The target is a DUF3617 family protein from Sphingomonadales.

Target sequence: MLTALLILAASATGPSADPLAQARAGKVQCVMPNEATKTCMGLTSYKINADGSFETTTTLLIAPQPLITMTVKSPGTVKDGALCGPVNKADFEAALIEMDGKPANDAVVSAVRGQMAGALAPMDGKMGCGTEAPDGTVTVTLDGVAHPEMTQKTKWVNPGDGYKVGQ

Starting antibody Fv, numbered sequentially along each chain: VH: EVQLVESGGGLVRPGRSLRLSCTVSGFTLRFYDISWVRQAPGKGLEWISFIRMFLLIITKEYAASVKGRFTISRDDSKNIAYLQMNSLKTEDTAVYYCTRSNILLRVVGGRDTLDVWGQGTTVTVSS VL: DIQMTQSPSSLSASVGDRVTITCRTSQDVSKGLAWYQQKPGKAPKLLIFDATKLQTGVPSRFSGSGSGTVFTLTISSLQPEDFAAYYCQQNKYGRRTFGQGTRLEIK

Co-folded model of the target and the binder:
């Protein structure tokens, strides 16, 4: 699911041929939005390369109180209208872990990374792909195998719209 | 206030099925593990199962005594966890407690400890 | 599964006594051990977590010690409300087994 969040955050839009259209427009992707509070379980920004590949920076909600977040950078490519990227344990081992908006101390970092390593082990090295429906729902495959339990609602927002990672 | 309330206990015959529910209030289930612990009459505590949600990844574990017969699940949108108990045996007769833990509480005061418990629901498996 | 052995299985003591209960694990669980109190007809209550840390609201006469494979719960001056069953639990590994319990009775 964490990998699905990263890949879902990179997901294609509607019947348009360009799954990166919203990202090219400067939008970021809010995963599992709460409209009452303008909060997201994850927020993904995109850097699109000249060759059509991209890099994501995704901030994920780990815990709401105290606020603990993880920021992960991952590569991606467009394939068959889907946004795809590998699940790399190393990208999560390099992730920035923050508590209440400041770099977390070593004990918190170790705890989050320990849980992360356990959760990612069955997925490490697999290729995740996300396909976005017009309603913002993103479906996921891992190595071409469907994972309907990883389906998530997403919404493209402008950086100034006030959405932030939180509960 | 933080609460867990078990329901769905009762008298059933061996070989039948029963589904227990654990309804939580005063906290958001999504960020917690839920465990089931049972206690046979006059006996000690027996851990049965837990279900963890971490970054939308679900992890489940079962005691050997129930693996293959019991299934733990959760519906975080409804703040409910479940224990589906199939192929019940007389040795499954117990009070069943749901309880919670938060793995990250170790860095702020606790880890994988069962800090809040429900009152229990009684399951009797008898002919 | 990690085997969890408490000793003694039961004991009798008087109000004011110092009581020590031991929990031994078949594998090193580091500090991943908790202690619970259970009174008759009630749900268990967390006393000690991370082997040595007192849960909020638990009286200071309770203390925990140990790491690895041997752990101790101590009650420094027994009170009438402390007569109960006590359980250790390891939570380092996925199958979070309990000890068999220790019944503490009034003498």
């Amino acid at each position: 699911m964490l990998t699905a969040l990263l890949i879902l955050a990179a997901s294609a839009t509607g019947p348009s041929a360009d799954p990166l259209a919203q990202a090219r427009a400067g939008k970021v992707q809010c995963v599992m939005p709460n409209e009452a509070t303008k909060t997201c379980m994850g927020l993904t920004s995109y850097k699109i390369n000249a060759d059509g590949s991209f890099e994501t920076t995704t901030t994920l909600l780990i815990a709401p109180q105290p606020l603990i977040t993880m920021t992960v950078k991952s590569p991606g490519t467009v394939k068959d209208g889907a946004l795809c990227g590998p699940v790399n344990k190393a990208d999560f081992e390099a992730a920035l872990i923050e508590m209440d908006g400041k770099p977390a101390n070593d004990a918190v970092v170790s705890a989050v990374r320990g849980q992360m390593a356990g959760a990612l082990a069955p997925m490490d090295g697999k290729m995740g792909c996300g396909t976005e429906a017009p309603d913002g729902t993103v479906t996921v495959t891992l190595d071409g195998v469907a994972h309907p339990e990883m389906t998530q609602k997403t919404k493209w927002v402008n950086p100034g719209d006030g959405y932030k990672v939180g509960q | 206030e933080v609460q867990l309330v078990e329901s769905g206990g009762g008298l059933v015959r061996p070989g039948r099925s029963l589904r227990l529910s654990c309804t939580v209030s005063g906290f958001t289930l999504r960020f917690y593990d839920i465990s089931w612990v049972r206690q046979a009459p006059g006996k000690g505590l027996e851990w049965i199962s837990f279900i963890r949600m971490f970054l939308l990844i679900i992890t489940k574990e079962y005691a050997a005594s129930v693996k293959g017969r019991f299934t733990i699940s959760r519906d975080d949108s409804k703040n409910i966890a479940y224990l589906q108990m199939n192929s019940l045996k007389t040795e499954d007769t117990a009070v069943y407690y749901c309880t919670r833990s938060n793995i990250l509480l170790r860095v702020v005061g606790g880890r994988d400890t069962l800090d809040v418990w429900g009152q229990g629901t009684t399951v009797t498996v008898s002919s | 599964d990690i085997q969890m052995t408490q000793s003694p299985s039961s004991l009798s003591a008087s109000v004011g006594d110092r009581v020590t209960i031991t929990c031994r694990t078949s594998q090193d669980v580091s500090k991943g051990l908790a202690w619970y109190q259970q009174k008759p007809g009630k749900a268990p209550k967390l006393l000690i977590f991370d082997a040595t840390k007192l849960q909020t609201g638990v009286p200071s006469r309770f203390s925990g010690s140990g790491s690895g494979t041997v752990f101790t719960l101590t009650i420094s001056s027994l009170q009438p409300e402390d007569f109960a069953a006590y359980y250790c639990q390891q939570n380092k590994y996925g199958r979070r087994t309990f000890g068999q319990g220790t019944r503490l009775e009034i003498k």

All structures and binding effects here come from computation, not experiment.

The first design changes VH arginine 30 to lysine and arginine 52 to proline. Scoring it suggests far poorer binding, so the starting sequence remains the parent. VH Arg30, in CDR-H1, rests on target Met41, while VH Arg52, in CDR-H2, only grazes target Gln115. The variant has no reliable pose, perhaps because proline distorts the loop.

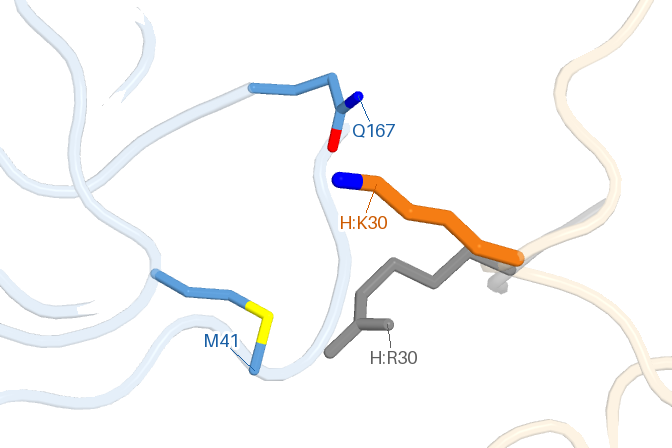
VH arginine 30 to lysine, overlaid on the parent pose near target Met41 and Gln167, with the old side chain gray, the new one orange and target residues blue. The close-ups each come from a single predicted structure, whose polar contacts are dashed; the description keeps to bonds found in a majority of the models.

Changing VH leucine 55 to glycine and valine 108 to phenylalanine seems to help predicted binding, and this becomes the parent sequence. Glycine gives up a backbone hydrogen bond to target Leu2 and packing against Ile62 and Met116, and the pose shifts. In CDR-H3, VH Phe108 lies against target Pro66, Ile68, Met99 and Val108, a nonpolar patch that valine hardly reached. Making room in one loop and filling space with the other may both contribute.

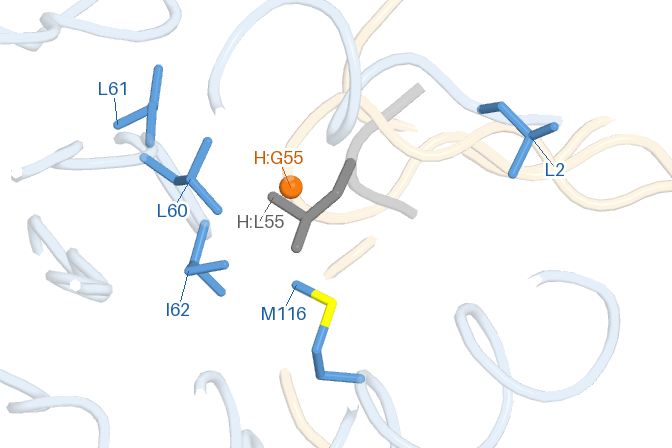
VH leucine 55 to glycine, with target Leu2, Leu60, Leu61, Ile62 and Met116.

With VH phenylalanine 31 to tyrosine and isoleucine 58 to valine, modelled binding gets worse, and the parent stays. Tyrosine keeps the contacts with target Leu61, Pro64 and Gln167 but loses Met41, possibly because its hydroxyl suits these greasy surroundings poorly. Either residue at VH 58 merely brushes target Glu149.

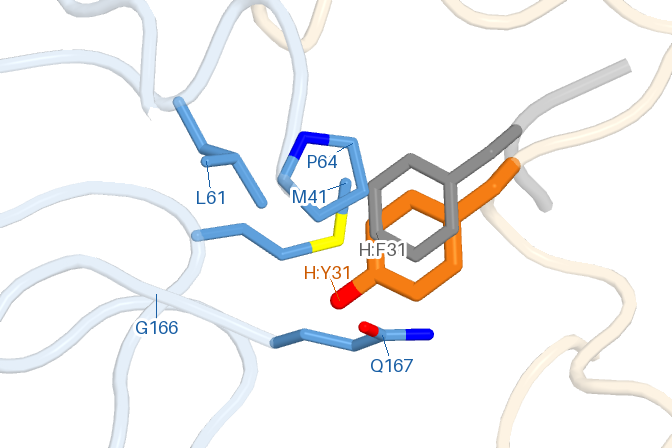
VH phenylalanine 31 to tyrosine, with target Met41, Leu61, Pro64 and Gln167.

In this model, VH phenylalanine 54 to glycine with isoleucine 58 to leucine appears to leave the binder much worse at binding, and neither is kept. VH Phe54 sits against target Ile62, Val112, Gln115 and Met116, where a strand meets a helix. No dependable pose emerges, and emptying that site is a likelier cause than the peripheral change at VH 58.

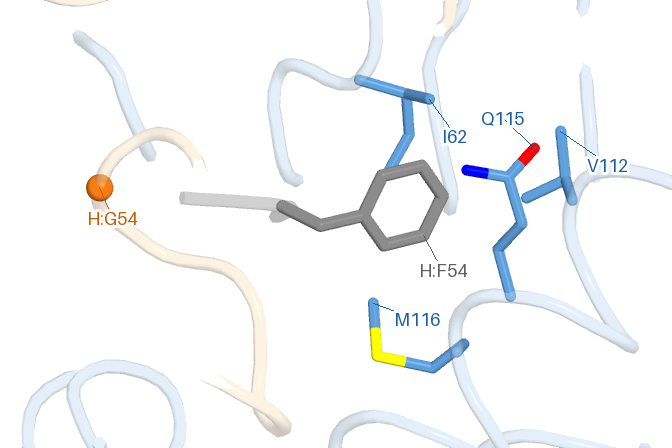
VH phenylalanine 54 to glycine, overlaid on the parent pose with target Ile62, Val112, Gln115 and Met116.

Next come VH phenylalanine 54 to isoleucine and valine 107 to isoleucine. The prediction is a gain of affinity, giving a new parent sequence. VH Ile54 loses target Val112 but holds Ile62, Gln115 and Met116. VH Ile107 packs against target Ile68, Val108 and Val112, where valine only skimmed the helix, so the extra carbon plausibly fills a gap. VH Thr59 also meets target Ala119, and VH Leu104 meets target Pro66.

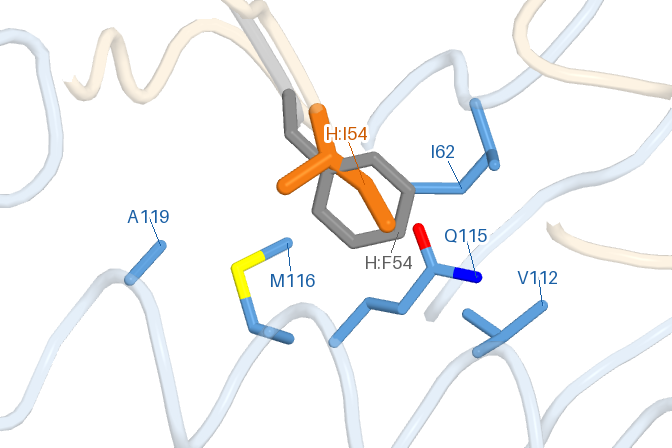
VH phenylalanine 54 to isoleucine, with target Ile62, Val112, Gln115 and Met116.

VH isoleucine 54 to valine with arginine 106 to lysine sends predicted binding far below the parent, which is retained. The shorter valine loses target Ile62 and Met116. VH Arg106 hydrogen-bonds to target Gln115, including through a backbone contact, whereas lysine finds no stable partner. Neighbouring VH Leu104 and Ile107 lose packing too.

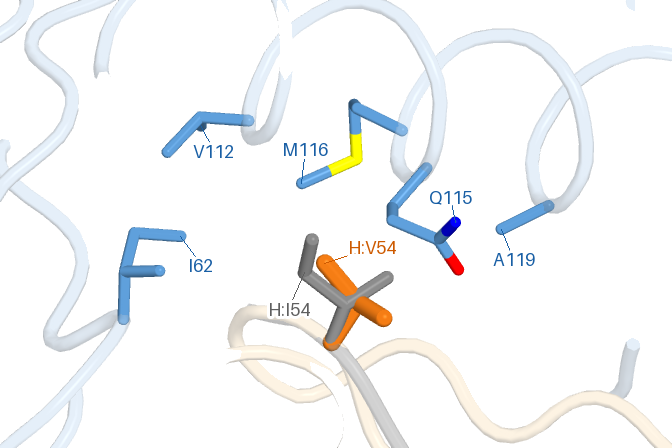
VH isoleucine 54 to valine, with target Ile62, Val112, Gln115 and Met116.

Scoring VH leucine 56 to arginine with isoleucine 107 to threonine suggests much poorer binding, so both are dropped. VH Leu56 touches target Leu2 and Met41, and VH Ile107 lies among aliphatic side chains. The variant has no trustworthy pose, perhaps because a charge and a hydroxyl are costly to bury at these sites.

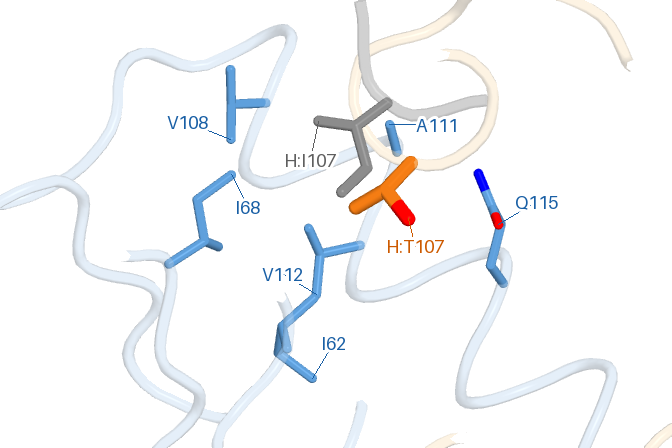
VH isoleucine 107 to threonine, overlaid on the parent pose with target Ile68, Val108 and Val112.

The change of VH isoleucine 54 to phenylalanine and phenylalanine 108 to leucine seems to do little to predicted binding, and the parent stands. VH Phe54 regains target Val112, while VH Leu108 withdraws from target Pro66, Ile68 and Met99 and just grazes Val108. The effects may cancel, or the ring at VH 108 may matter less than its contacts imply.

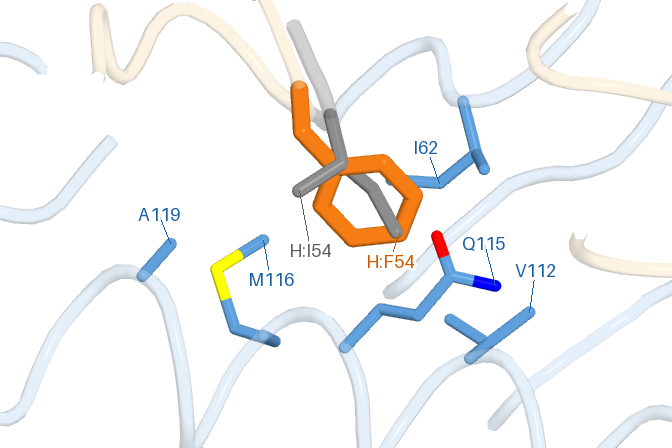
VH isoleucine 54 to phenylalanine, with target Ile62, Val112, Gln115 and Met116.

When it comes to VH phenylalanine 31 to asparagine and arginine 106 to lysine, computed binding gets worse, and neither carries forward. The small, polar asparagine keeps target Gln167 but loses Met41, Leu61 and Pro64. Lysine again lets go of target Gln115, and the same CDR-H3 packing disappears. New hydrogen bonds from VH Arg30 to target Thr39 and the Met32 backbone apparently cannot compensate.

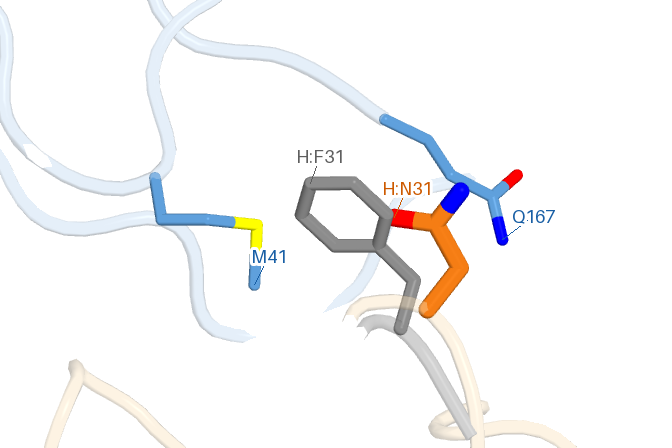
VH phenylalanine 31 to asparagine near target Met41 and Gln167, with the parent overlaid on the new pose.

In the model, VH isoleucine 54 to glutamate with arginine 106 to leucine leaves a far weaker binder, and the parent is unchanged. No convincing pose is found. Glutamate would put a charge beside target Ile62 and Met116, and leucine's side chain cannot hydrogen-bond to target Gln115, so either could be responsible.

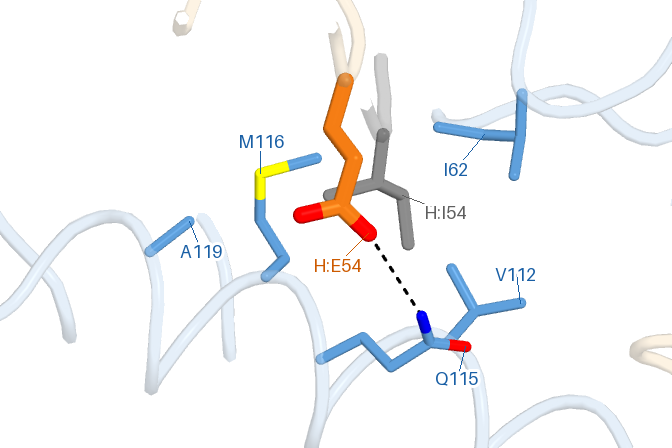
VH isoleucine 54 to glutamate, with target Ile62, Val112, Gln115 and Met116.

For VH glycine 55 to methionine and leucine 56 to isoleucine, the predicted outcome is a large loss of affinity, and both are discarded. Methionine presses on target Leu60, Leu61, Ile62 and Met116, which glycine barely met, but VH Ile54 loses target Ile62 and Gln115, and VH Ile57 loses target Met116. Bulk here may crowd out its neighbours. VH Ile56 also trades target Met41 for Gln152.

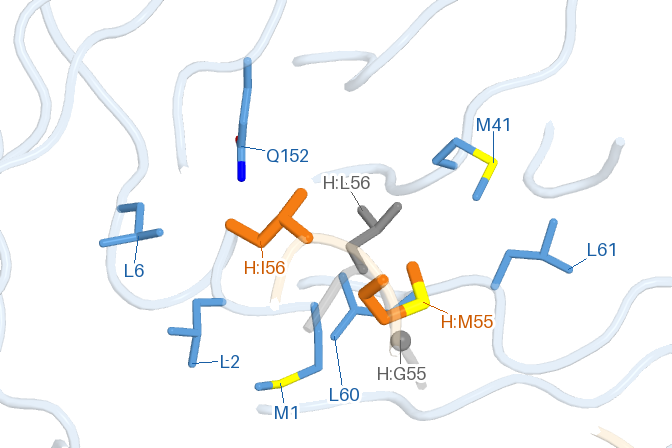
VH glycine 55 to methionine and leucine 56 to isoleucine, with target Leu2, Met41, Leu60, Leu61 and Gln152.

VH arginine 30 to valine with isoleucine 103 to tryptophan brings modelled binding down, so the parent stays. Valine still touches target Met41, and tryptophan covers target Ile62, Val112 and Gln115, far more than isoleucine did. However, VH Arg106 loses its hydrogen bonds to target Gln115. Although VH Arg52 bonds there instead, the big ring may displace a more useful interaction.

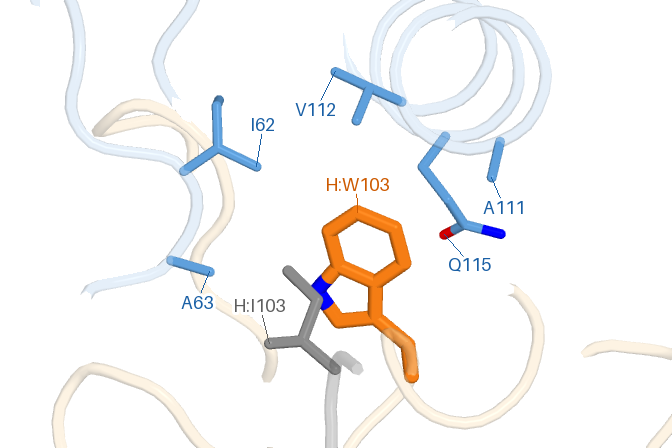
VH isoleucine 103 to tryptophan, with target Ile62, Ala63, Val112 and Gln115.

Scoring VH leucine 56 to methionine with leucine 105 to arginine suggests better binding, and this becomes the parent sequence. The flexible methionine keeps target Met41 and exchanges Leu2 for Val31, perhaps fitting these strands better, while VH Phe31 adds target Ala63. Neither residue at VH 105 holds a lasting contact, so contacts cannot explain any contribution from it.

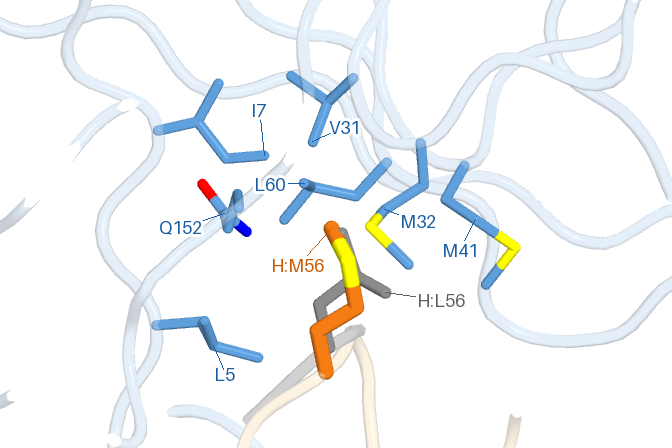
VH leucine 56 to methionine, with target Val31, Met41 and Leu60.

Changing VH threonine 28 to aspartate and isoleucine 58 to leucine seems to leave predicted binding about the same, and neither is adopted. Aspartate hydrogen-bonds to target Gln167, which threonine only brushed, but a bond to a chain's last residue may earn little in competition with water. VH 58 stays clear of the target.

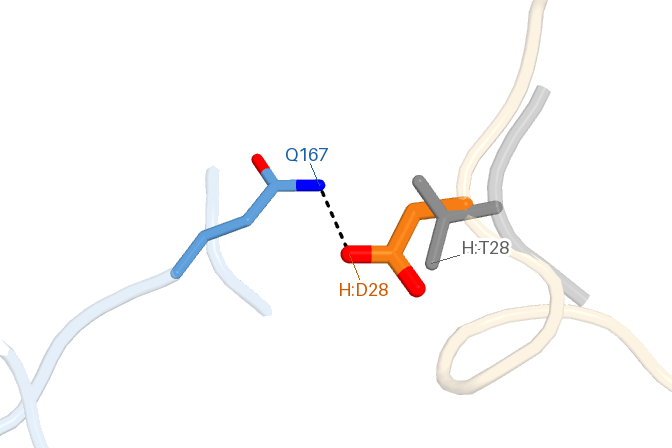
VH threonine 28 to aspartate, with target Gln167.

Now, with VH arginine 30 to tyrosine and arginine 106 to glutamate, expected binding gets much worse, and the parent is kept. Tyrosine preserves the contact with target Met41, but glutamate loses the bonds to target Gln115 and only grazes Ala111. VH Ile107 and Phe108 shed packing as well, suggesting that the arginine helps seat CDR-H3.

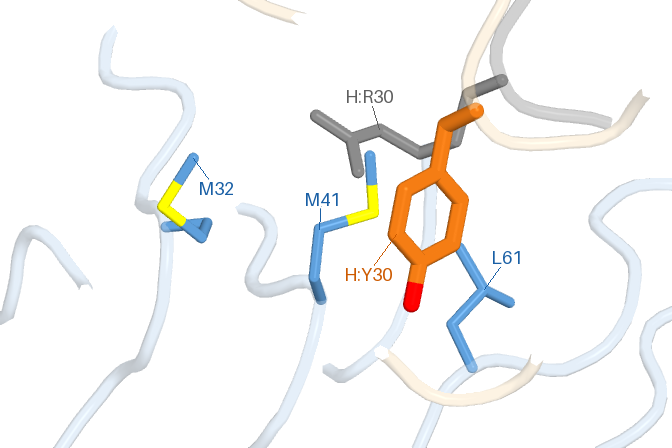
VH arginine 30 to tyrosine, with target Met32, Met41 and Leu61.

In this model, VH glycine 55 to leucine with isoleucine 58 to glutamate appears to leave binding far worse, and both are rejected. There is no reliable pose to inspect. Leucine restores bulk near target Leu61, Ile62 and Met116 and may crowd the loop, though the new charge at VH 58, previously out of contact, could also matter.

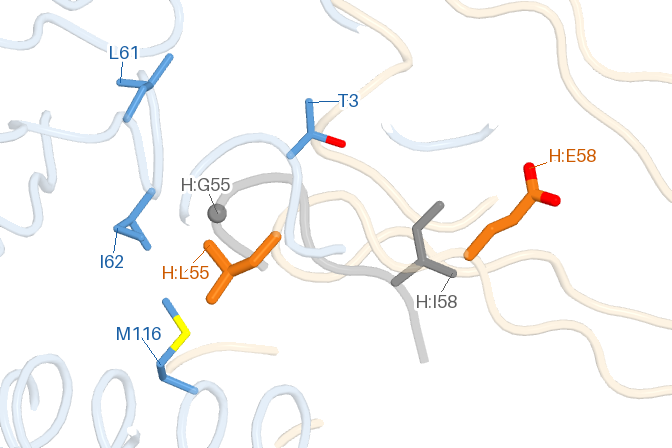
VH glycine 55 to leucine and isoleucine 58 to glutamate, with target Leu61, Ile62 and Met116.

The best design carries VH Ile54, Gly55, Met56, Arg105, Ile107 and Phe108, with VL unchanged. It has a confidently modelled interface and is predicted to bind far better than the start.

Final sequence: VH: EVQLVESGGGLVRPGRSLRLSCTVSGFTLRFYDISWVRQAPGKGLEWISFIRMIGMIITKEYAASVKGRFTISRDDSKNIAYLQMNSLKTEDTAVYYCTRSNILRRIFGGRDTLDVWGQGTTVTVSS VL: DIQMTQSPSSLSASVGDRVTITCRTSQDVSKGLAWYQQKPGKAPKLLIFDATKLQTGVPSRFSGSGSGTVFTLTISSLQPEDFAAYYCQQNKYGRRTFGQGTRLEIK

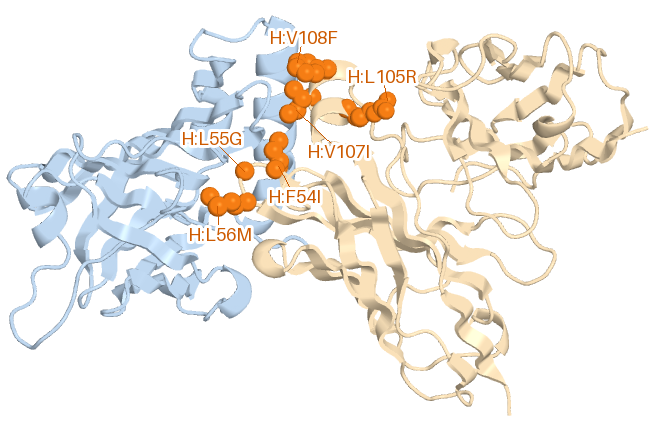
The final complex, with the target pale blue, the binder pale orange and the substituted side chains as orange spheres.

The predictions favor a mostly hydrophobic VH surface with one polar anchor, though paired substitutions leave individual credit uncertain. CDR-H1 does best with phenylalanine at VH 31, against target Met41, Leu61 and Pro64, and arginine beside it at VH 30. CDR-H2 suits isoleucine or phenylalanine at VH 54 for target Ile62 and Met116, glycine at VH 55, and methionine at VH 56 for target Val31 and Met41, with VH Ile57 against target Ala119 and Leu120. In CDR-H3, VH Arg106 anchors on target Gln115, while VH Ile107 and Phe108 cover the patch from target Pro66 and Ile68 to Met99, Val108 and Val112, although leucine may serve at VH 108.

The predictions argue against small side chains at VH 54, polar or charged ones at the hydrophobic sites, bulk at VH 55, and replacing or displacing VH Arg106. Added contacts seem to offer little when they cost neighbouring residues their own.